# Antibody variants against a Bacteroidota YceI-like protein

Target sequence: MEQLRICLGILAWLVFGNTVSGQSHFIARDGMIHFKSDAPLELIEARSEHLSGVLQPESDGFAFSVDIRSFQGFNSPLQREHFNENYLESRRFPRATFTGKIIEDIDFSEPGSYEVRAKGQLEVHGVRQERIIKGRLDIGKDGIRISAAFSVLLEDHQISIPQIVYQKIAEEILVDLNINLRPLEAK

Starting antibody Fv: VH: EVQLVESGGGLVQPGGSLRLSCAASGFKLYLDDMNWVRQAPGKGLEWVGQIKSIFDGGTTHYAESVKGRFTISRDDSKNSLYLQMNSLKTEDTAVYYCAREALTSAIPSEYWGQGTTVTVSS VL: DIVMTQTPLSLSVTPGQPASISCKSSQSLLKDGEYSLLNWVLQKPGQSPQRLIYEVSYRFSGVPDRFSGSGSGTDFTLKISRVEAEDVGVYYCMQDLSGITFGQGTKLEIK

Predicted structure:
Amino acid sequence: MEQLRICLGILAWLVFGNTVSGQSHFIARDGMIHFKSDAPLELIEARSEHLSGVLQPESDGFAFSVDIRSFQGFNSPLQREHFNENYLESRRFPRATFTGKIIEDIDFSEPGSYEVRAKGQLEVHGVRQERIIKGRLDIGKDGIRISAAFSVLLEDHQISIPQIVYQKIAEEILVDLNINLRPLEAK
Amino acid sequence: EVQLVESGGGLVQPGGSLRLSCAASGFKLYLDDMNWVRQAPGKGLEWVGQIKSIFDGGTTHYAESVKGRFTISRDDSKNSLYLQMNSLKTEDTAVYYCAREALTSAIPSEYWGQGTTVTVSS
Amino acid sequence: DIVMTQTPLSLSVTPGQPASISCKSSQSLLKDGEYSLLNWVLQKPGQSPQRLIYEVSYRFSGVPDRFSGSGSGTDFTLKISRVEAEDVGVYYCMQDLSGITFGQGTKLEIK
């Protein structure tokens, strides 16, 4: 009787302990993303301070999202209006997203600075393109800082530029971002 | 393909408890806002509550009619959403749906389960 | 809580004829002074609900263009330009500005 109770207690502990799933997500909602259209007749820049991101170290999975209507800057309020209504159609396609996995096998418990390749689906204007985007992970004890710079071709995302403005809007848009992911804490 | 399947409905007496499950496939449930919506027999739709995506800290929000009695949770390892219903009343009799609002999609999309029936009766 | 009031609560329409459903909210659904968070939902007989329209006038993918939404502030309208047999069901307006609340529903039937 006593030995059977001990065995059942040990088995229950092992089963319970093995079925408890640890959550190790790193998140933020306040990342910076900036784009630049450097055309012959006009330089256009805009920035959002609302880049959202999540990283799950156990799977090397990530997701990033930004509301297109959160971009500020531009050279005028009318230009921002055209960006949202005529080019990105942001009420129809409200978000740009990048979802996928880090190619490299990173030990997220080891602080340091790592260059990585993120393979995923970049969706802009409702059009998905598979991309491999280089980024930098700075892993510290308080979080993971991510930075990247890359380009986006408007044609790849079916964003049409009228010929009357083609010298004011670049076909290749330069993007840079910085986001500081923090551990998701239980309350 | 995206699917949502509710289960756990049944007959329960007033004051009793019941736990509903919503199993998700084809997406990571914690990346999206998830809702519970109910429909009493012959009546309209009523929102029950929501769990926000991980991007919004996974906070829960409830309709006033269920606050304090119902609890929404999720299990990321099972990709499942739950509705714990306590202190059930006859007014809680309904078909319960789980619904997804995709936050990581650039195109607004929405998915509903088939529903599970809860009957609260003496 | 934002109260959503629909009129009429029932419609009987000859196929090919237009239909119109009104929805009034107890307070403005305008967000950031720019757009209203008003949705239309259809529940066909024996089926789960499906959202047809978001932000007053934008159709979800796969929704026929005979469905159109309009309105601002507190007053909104769903129109079906030519009702078809597959359009039968119950239509709800829904706000998602502050929590979620539905209208009472409008049952659409074919004469």

The target is a lipid/polyisoprenoid-binding YceI-like domain-containing protein from Bacteroidota, or possibly one domain of it. The site spans strands carrying Ile27, Ser52 to Val54, Ala63 to Ser65, Arg95, Thr97, Thr99 and Glu123. It also takes in helical Arg69 and loops bearing Arg29, Arg91 to Pro94 and Gly126.

Antibody residues are marked HC for the heavy chain or LC for the light chain, and unmarked residues belong to the target. Numbering is sequential along each chain. All structures, and all verdicts on whether a change helps, harms or maintains binding, are computed rather than measured.

## 1. HC phenylalanine 55 to tyrosine

This change adds a hydroxyl to HC Phe55 in CDR-H2, whose contacts are unknown because the starting design cannot be placed reliably on the target. The variant is inferior by the score. Its placement is also uncertain, so no contact explains the result, and the starting design stays.

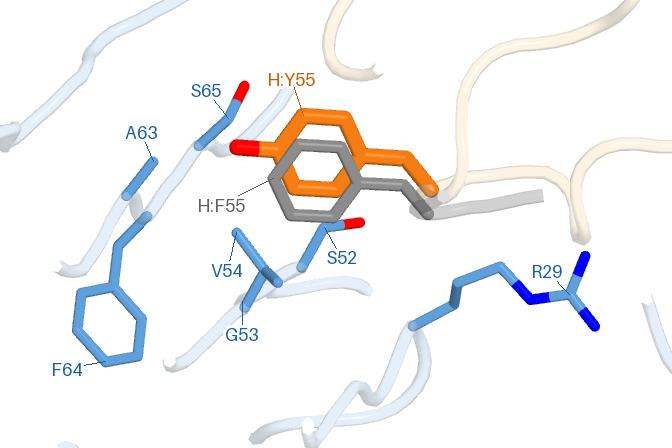
HC phenylalanine 55 to tyrosine, with the old side chain gray, the new one orange, and target residues including Arg29, Val54 and Ala63 blue. The close-ups each come from a single predicted structure, whose polar contacts are dashed; the text goes by what most predictions agree on, which may be fewer bonds.

## 2. HC alanine 106 to serine

HC Ala106 in CDR-H3, likewise without defined contacts, gains a hydroxyl. The change is predicted to improve binding greatly and is carried forward. The antibody now has a well-defined position, with HC Ser106 resting against Glu123, hydrogen bonding to it through both backbone and side chain, and bonding to the Gly126 backbone. A small hydroxyl probably anchors the loop through bonds that a methyl group cannot make.

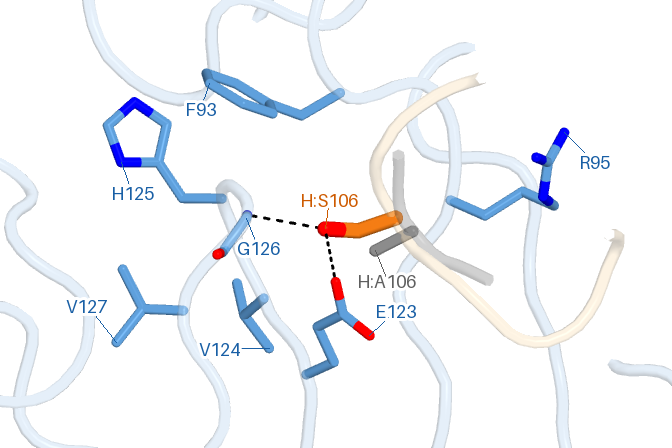
HC alanine 106 to serine, with target Arg95, Glu123 and Gly126.

## 3. HC phenylalanine 55 to alanine

Alanine removes the ring of HC Phe55, a residue that now lies against Ser52, Gly53, Val54 and Ala63 and makes a backbone hydrogen bond to Arg29. Predicted binding is essentially unchanged, and phenylalanine stays. Alanine only grazes Ile27, Ala28, Arg29 and Val54, suggesting that the ring contributes less than its contacts imply.

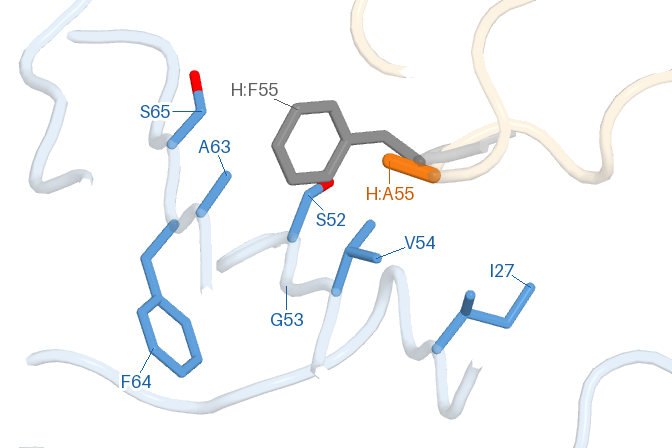
HC phenylalanine 55 to alanine, with target Ile27, Ser52, Val54 and Ala63.

## 4. HC serine 106 to lysine

A long, positively charged side chain replaces HC Ser106, the partner of Glu123 and Gly126. By the score, this variant is far inferior to the best design so far and is dropped. It has no reliable placement on the target. Although lysine could pair with glutamate, it probably cannot fit where serine makes its short hydrogen bonds.

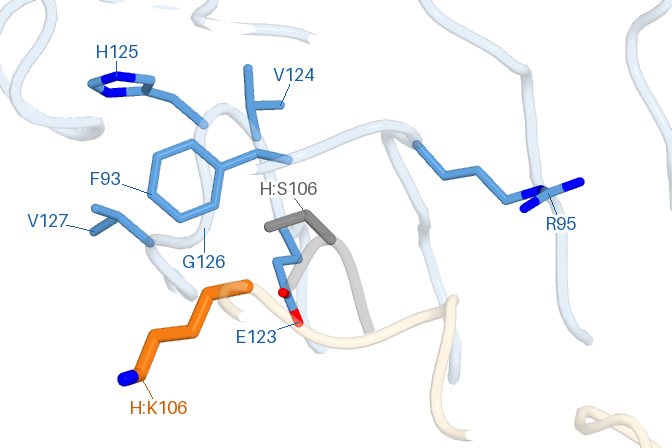
HC serine 106 to lysine, with target Phe93, Glu123 and Gly126.

## 5. HC serine 105 to tryptophan

HC Ser105 in CDR-H3 hydrogen bonds to Glu123 and, through its backbone, to Arg95. Tryptophan here is predicted to impair binding severely, so serine remains. The model no longer settles on a bound arrangement, plausibly because the bulky indole crowds the loop away from the target's strands.

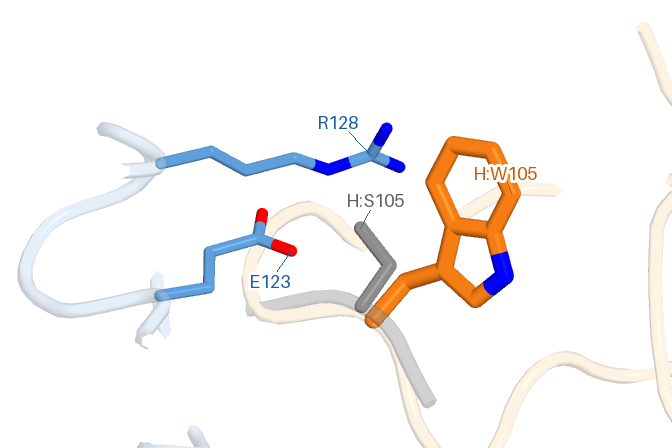
HC serine 105 to tryptophan, with target Glu123 and Arg128.

## 6. HC leucine 103 to glutamate

This variant puts a negative charge in place of HC Leu103, a CDR-H3 residue in light contact with Ser65, Arg95 and Thr97. It is far inferior by the score and is set aside. Its position on the target becomes uncertain, which leucine's sparse contacts do not explain. Leucine may support the loop's shape, or a carboxylate may be costly to shield from water here.

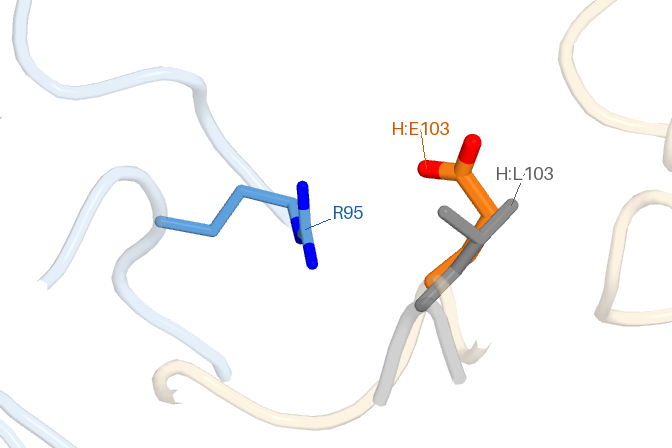
HC leucine 103 to glutamate, with target Arg95.

## 7. HC threonine 104 to methionine

HC Thr104 in CDR-H3 touches Thr99 and forms a backbone hydrogen bond to Thr97. Methionine is predicted to improve binding, and this variant becomes the best design so far. The hydrogen bond is gone, but the new residue lies across Ala63, Ser65 and Thr97. Its long, flexible side chain probably covers these small strand residues more fully.

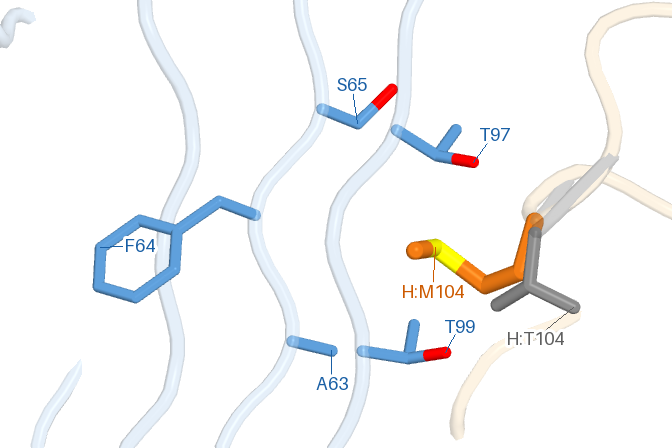
HC threonine 104 to methionine, with target Ala63, Ser65, Thr97 and Thr99.

## 8. LC tyrosine 58 to phenylalanine

The change removes the hydroxyl from LC Tyr58, which sits in CDR-L2 against Arg91 and Arg92. The two designs are about level by the score, and tyrosine is retained. Phenylalanine still meets Arg91, so the hydroxyl and the Arg92 contact appear dispensable.

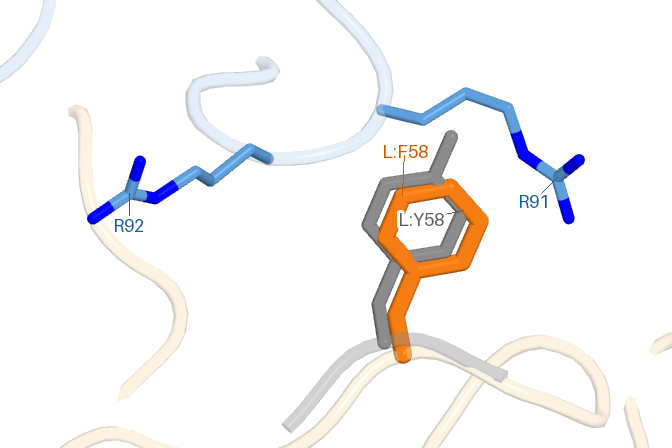
LC tyrosine 58 to phenylalanine, with target Arg91 and Arg92.

## 9. LC tyrosine 54 to alanine

The framework residue LC Tyr54 hydrogen bonds to the backbones of Arg91 and Arg92. Trimming it to alanine is predicted to impair binding, and the change is not kept. Alanine makes no lasting contact with the target, while LC Ser57 gains a hydrogen bond to Arg91. That bond apparently does not replace tyrosine's hold on the target loop.

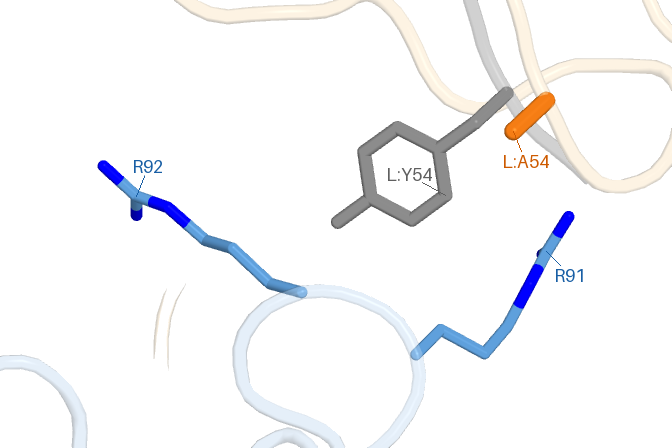
LC tyrosine 54 to alanine, with target Arg91 and Arg92.

## 10. HC serine 105 to threonine

Threonine adds a methyl group to HC Ser105, whose contact in the best design so far is a backbone hydrogen bond to Arg95. Predicted binding holds about steady, and serine stays. Threonine keeps that bond and adds one to Glu123. A small hydroxyl-bearing residue seems to fit, though the added bond brings no evident benefit.

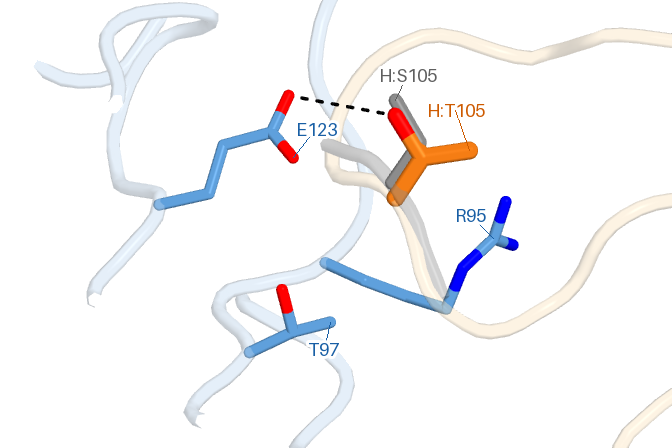
HC serine 105 to threonine, with target Arg95, Thr97 and Glu123.

## 11. HC phenylalanine 55 to tyrosine

Tyrosine is now tried in a design where HC Phe55 rests on Ser52, Gly53 and Val54. The variant is inferior by the score and is discarded. Tyrosine preserves those contacts and adds hydrogen bonds from its backbone to Arg29 and from its side chain to the Ala63 backbone. The contacts therefore do not explain the loss, although burying the hydroxyl may cost more than its bond returns.

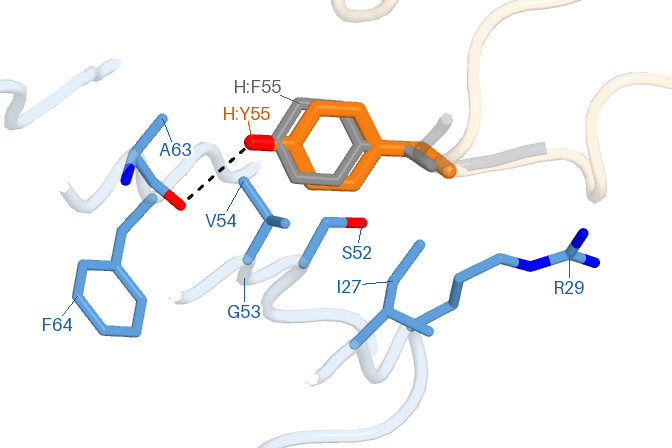
HC phenylalanine 55 to tyrosine, with target Arg29, Gly53, Val54 and Ala63.

## 12. HC serine 106 to histidine

An imidazole ring replaces the hydroxyl of HC Ser106, which bonds to Glu123 and Gly126. The change is predicted to impair binding sharply, and serine is kept. No dependable bound arrangement emerges. Histidine can form hydrogen bonds, but its ring is probably too large to reproduce serine's geometry.

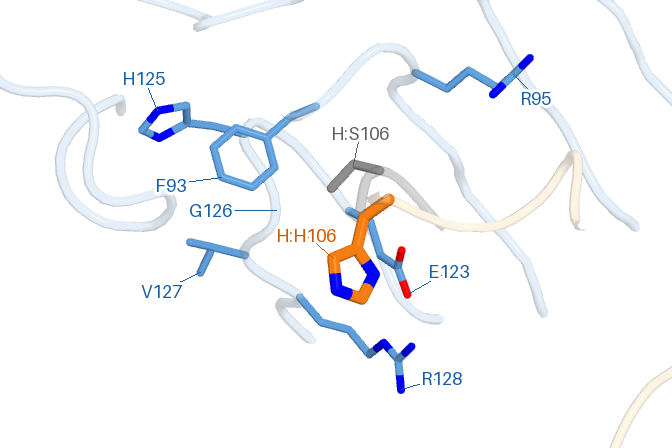
HC serine 106 to histidine, with target Glu123, His125 and Gly126.

## 13. HC serine 105 to tyrosine

HC Ser105, linked through its backbone to Arg95, is exchanged for tyrosine. The result is far inferior by the score and is not carried forward. Tyrosine merely brushes Pro94, Arg95 and Thr97. HC Ala102 loses its backbone bond to Arg95, and HC Ser106 trades a hydrogen bond to Glu123 for one to the Arg95 backbone. As with tryptophan, a large ring seems to displace the surrounding loop.

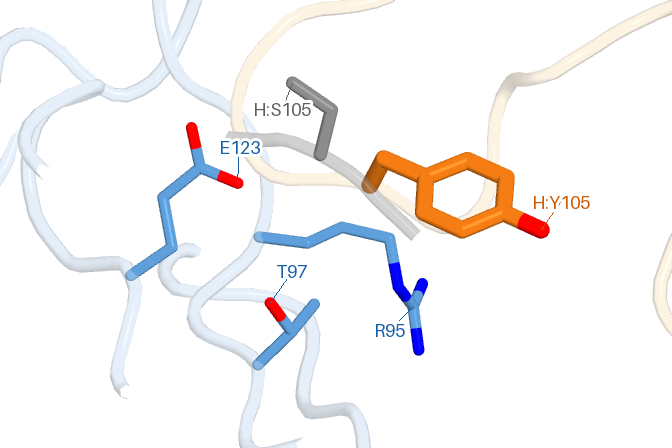
HC serine 105 to tyrosine, with target Arg95, Thr97 and Glu123.

## 14. HC glycine 57 to glutamate

HC Gly57 in CDR-H2, which has no persistent target contact, receives an acidic side chain. Superior by the score, this variant becomes the best design so far. Glutamate leans against Ile27 and forms no salt bridge. The gain may come from its methylene groups meeting that nonpolar residue, or from reduced loop flexibility.

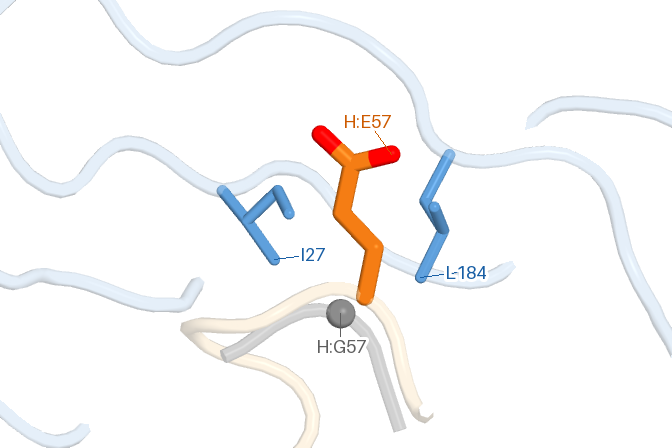
HC glycine 57 to glutamate, with target Ile27 and Leu184.

## 15. HC methionine 104 to leucine

HC Met104 now spans Ala63, Ser65, Thr97 and Thr99. Substituting leucine is predicted to impair binding, so methionine remains. Leucine reaches only Ala63. Since threonine also trails methionine, the position seems to reward a long, unbranched side chain more than hydrophobicity alone.

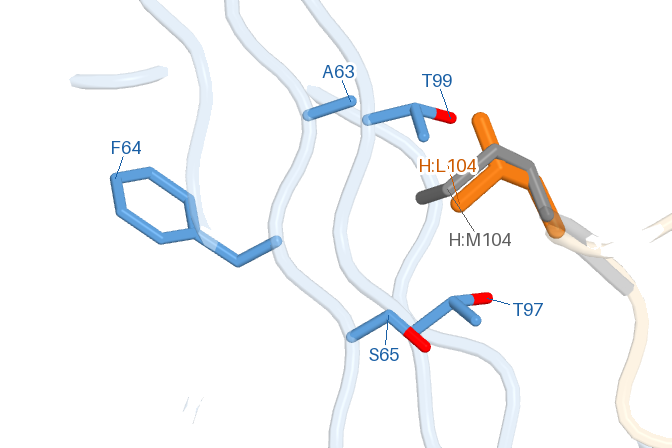
HC methionine 104 to leucine, with target Ala63, Ser65, Thr97 and Thr99.

## 16. HC serine 106 to alanine

HC Ser106, still bonded to Glu123 and Gly126, returns to the starting alanine. The variant is far inferior by the score, and serine stays. Alanine touches Glu123 but makes none of serine's hydrogen bonds. The hydroxyl thus appears central even with HC Met104 and HC Glu57 present.

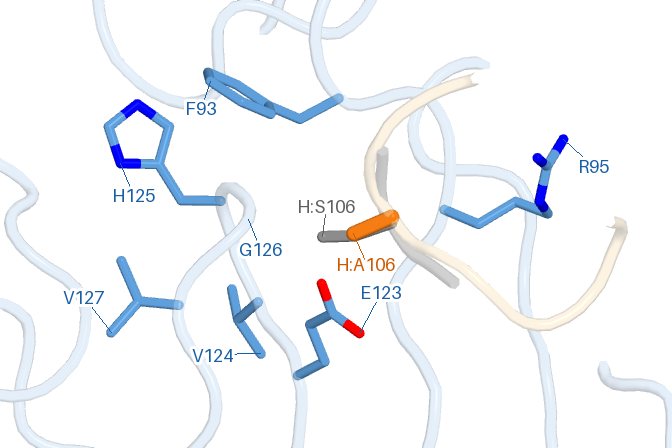
HC serine 106 to alanine, with target Arg95, Glu123 and Gly126.

## The best design overall

Final sequence: VH: EVQLVESGGGLVQPGGSLRLSCAASGFKLYLDDMNWVRQAPGKGLEWVGQIKSIFDEGTTHYAESVKGRFTISRDDSKNSLYLQMNSLKTEDTAVYYCAREALMSSIPSEYWGQGTTVTVSS VL: DIVMTQTPLSLSVTPGQPASISCKSSQSLLKDGEYSLLNWVLQKPGQSPQRLIYEVSYRFSGVPDRFSGSGSGTDFTLKISRVEAEDVGVYYCMQDLSGITFGQGTKLEIK

This design carries HC alanine 106 to serine, HC threonine 104 to methionine and HC glycine 57 to glutamate. It is far superior to the start by the score, and its interface is modelled with confidence.

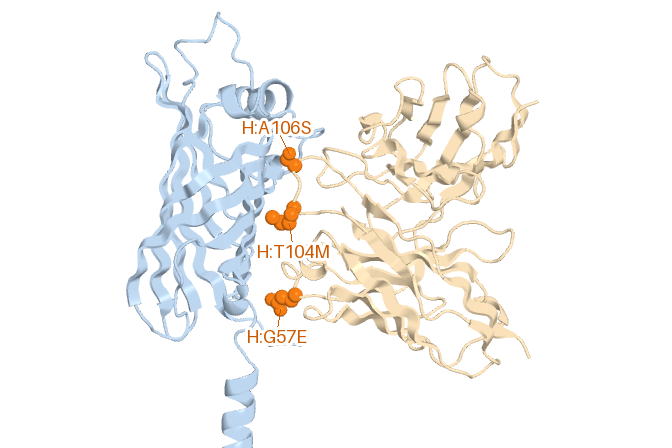
The whole final complex, with the target pale blue, the antibody pale orange, and side chains that differ from the start as orange spheres.

## What this target wants from a binder

The predictions favor an interface centered on CDR-H3, with the backbones of HC Ala102, HC Leu103 and HC Ser105 hydrogen bonded to Arg95. The clearest preference is for serine at HC 106, bridging Glu123 and Gly126. HC 105 suits a small residue, serine or threonine, while HC 104 does best with methionine stretched across the strands.

In CDR-H2, the predictions prefer glutamate to glycine at HC 57, beside Ile27, and accept phenylalanine or alanine at HC 55. At the Arg91 loop they favor tyrosine at LC 54, while LC 58 takes tyrosine or phenylalanine. The model also shows nonpolar contacts from HC Ile54, and salt bridges from HC Asp56 to Arg29 and from LC Glu55 to Arg69 and Arg91, though no variant tests these.

The changes most worth avoiding, given their large predicted losses, are alanine, lysine or histidine at HC 106, large aromatic rings at HC 105, and glutamate at HC 103. Leucine at HC 104, tyrosine at HC 55 and alanine at LC 54 carry smaller but clear predicted costs.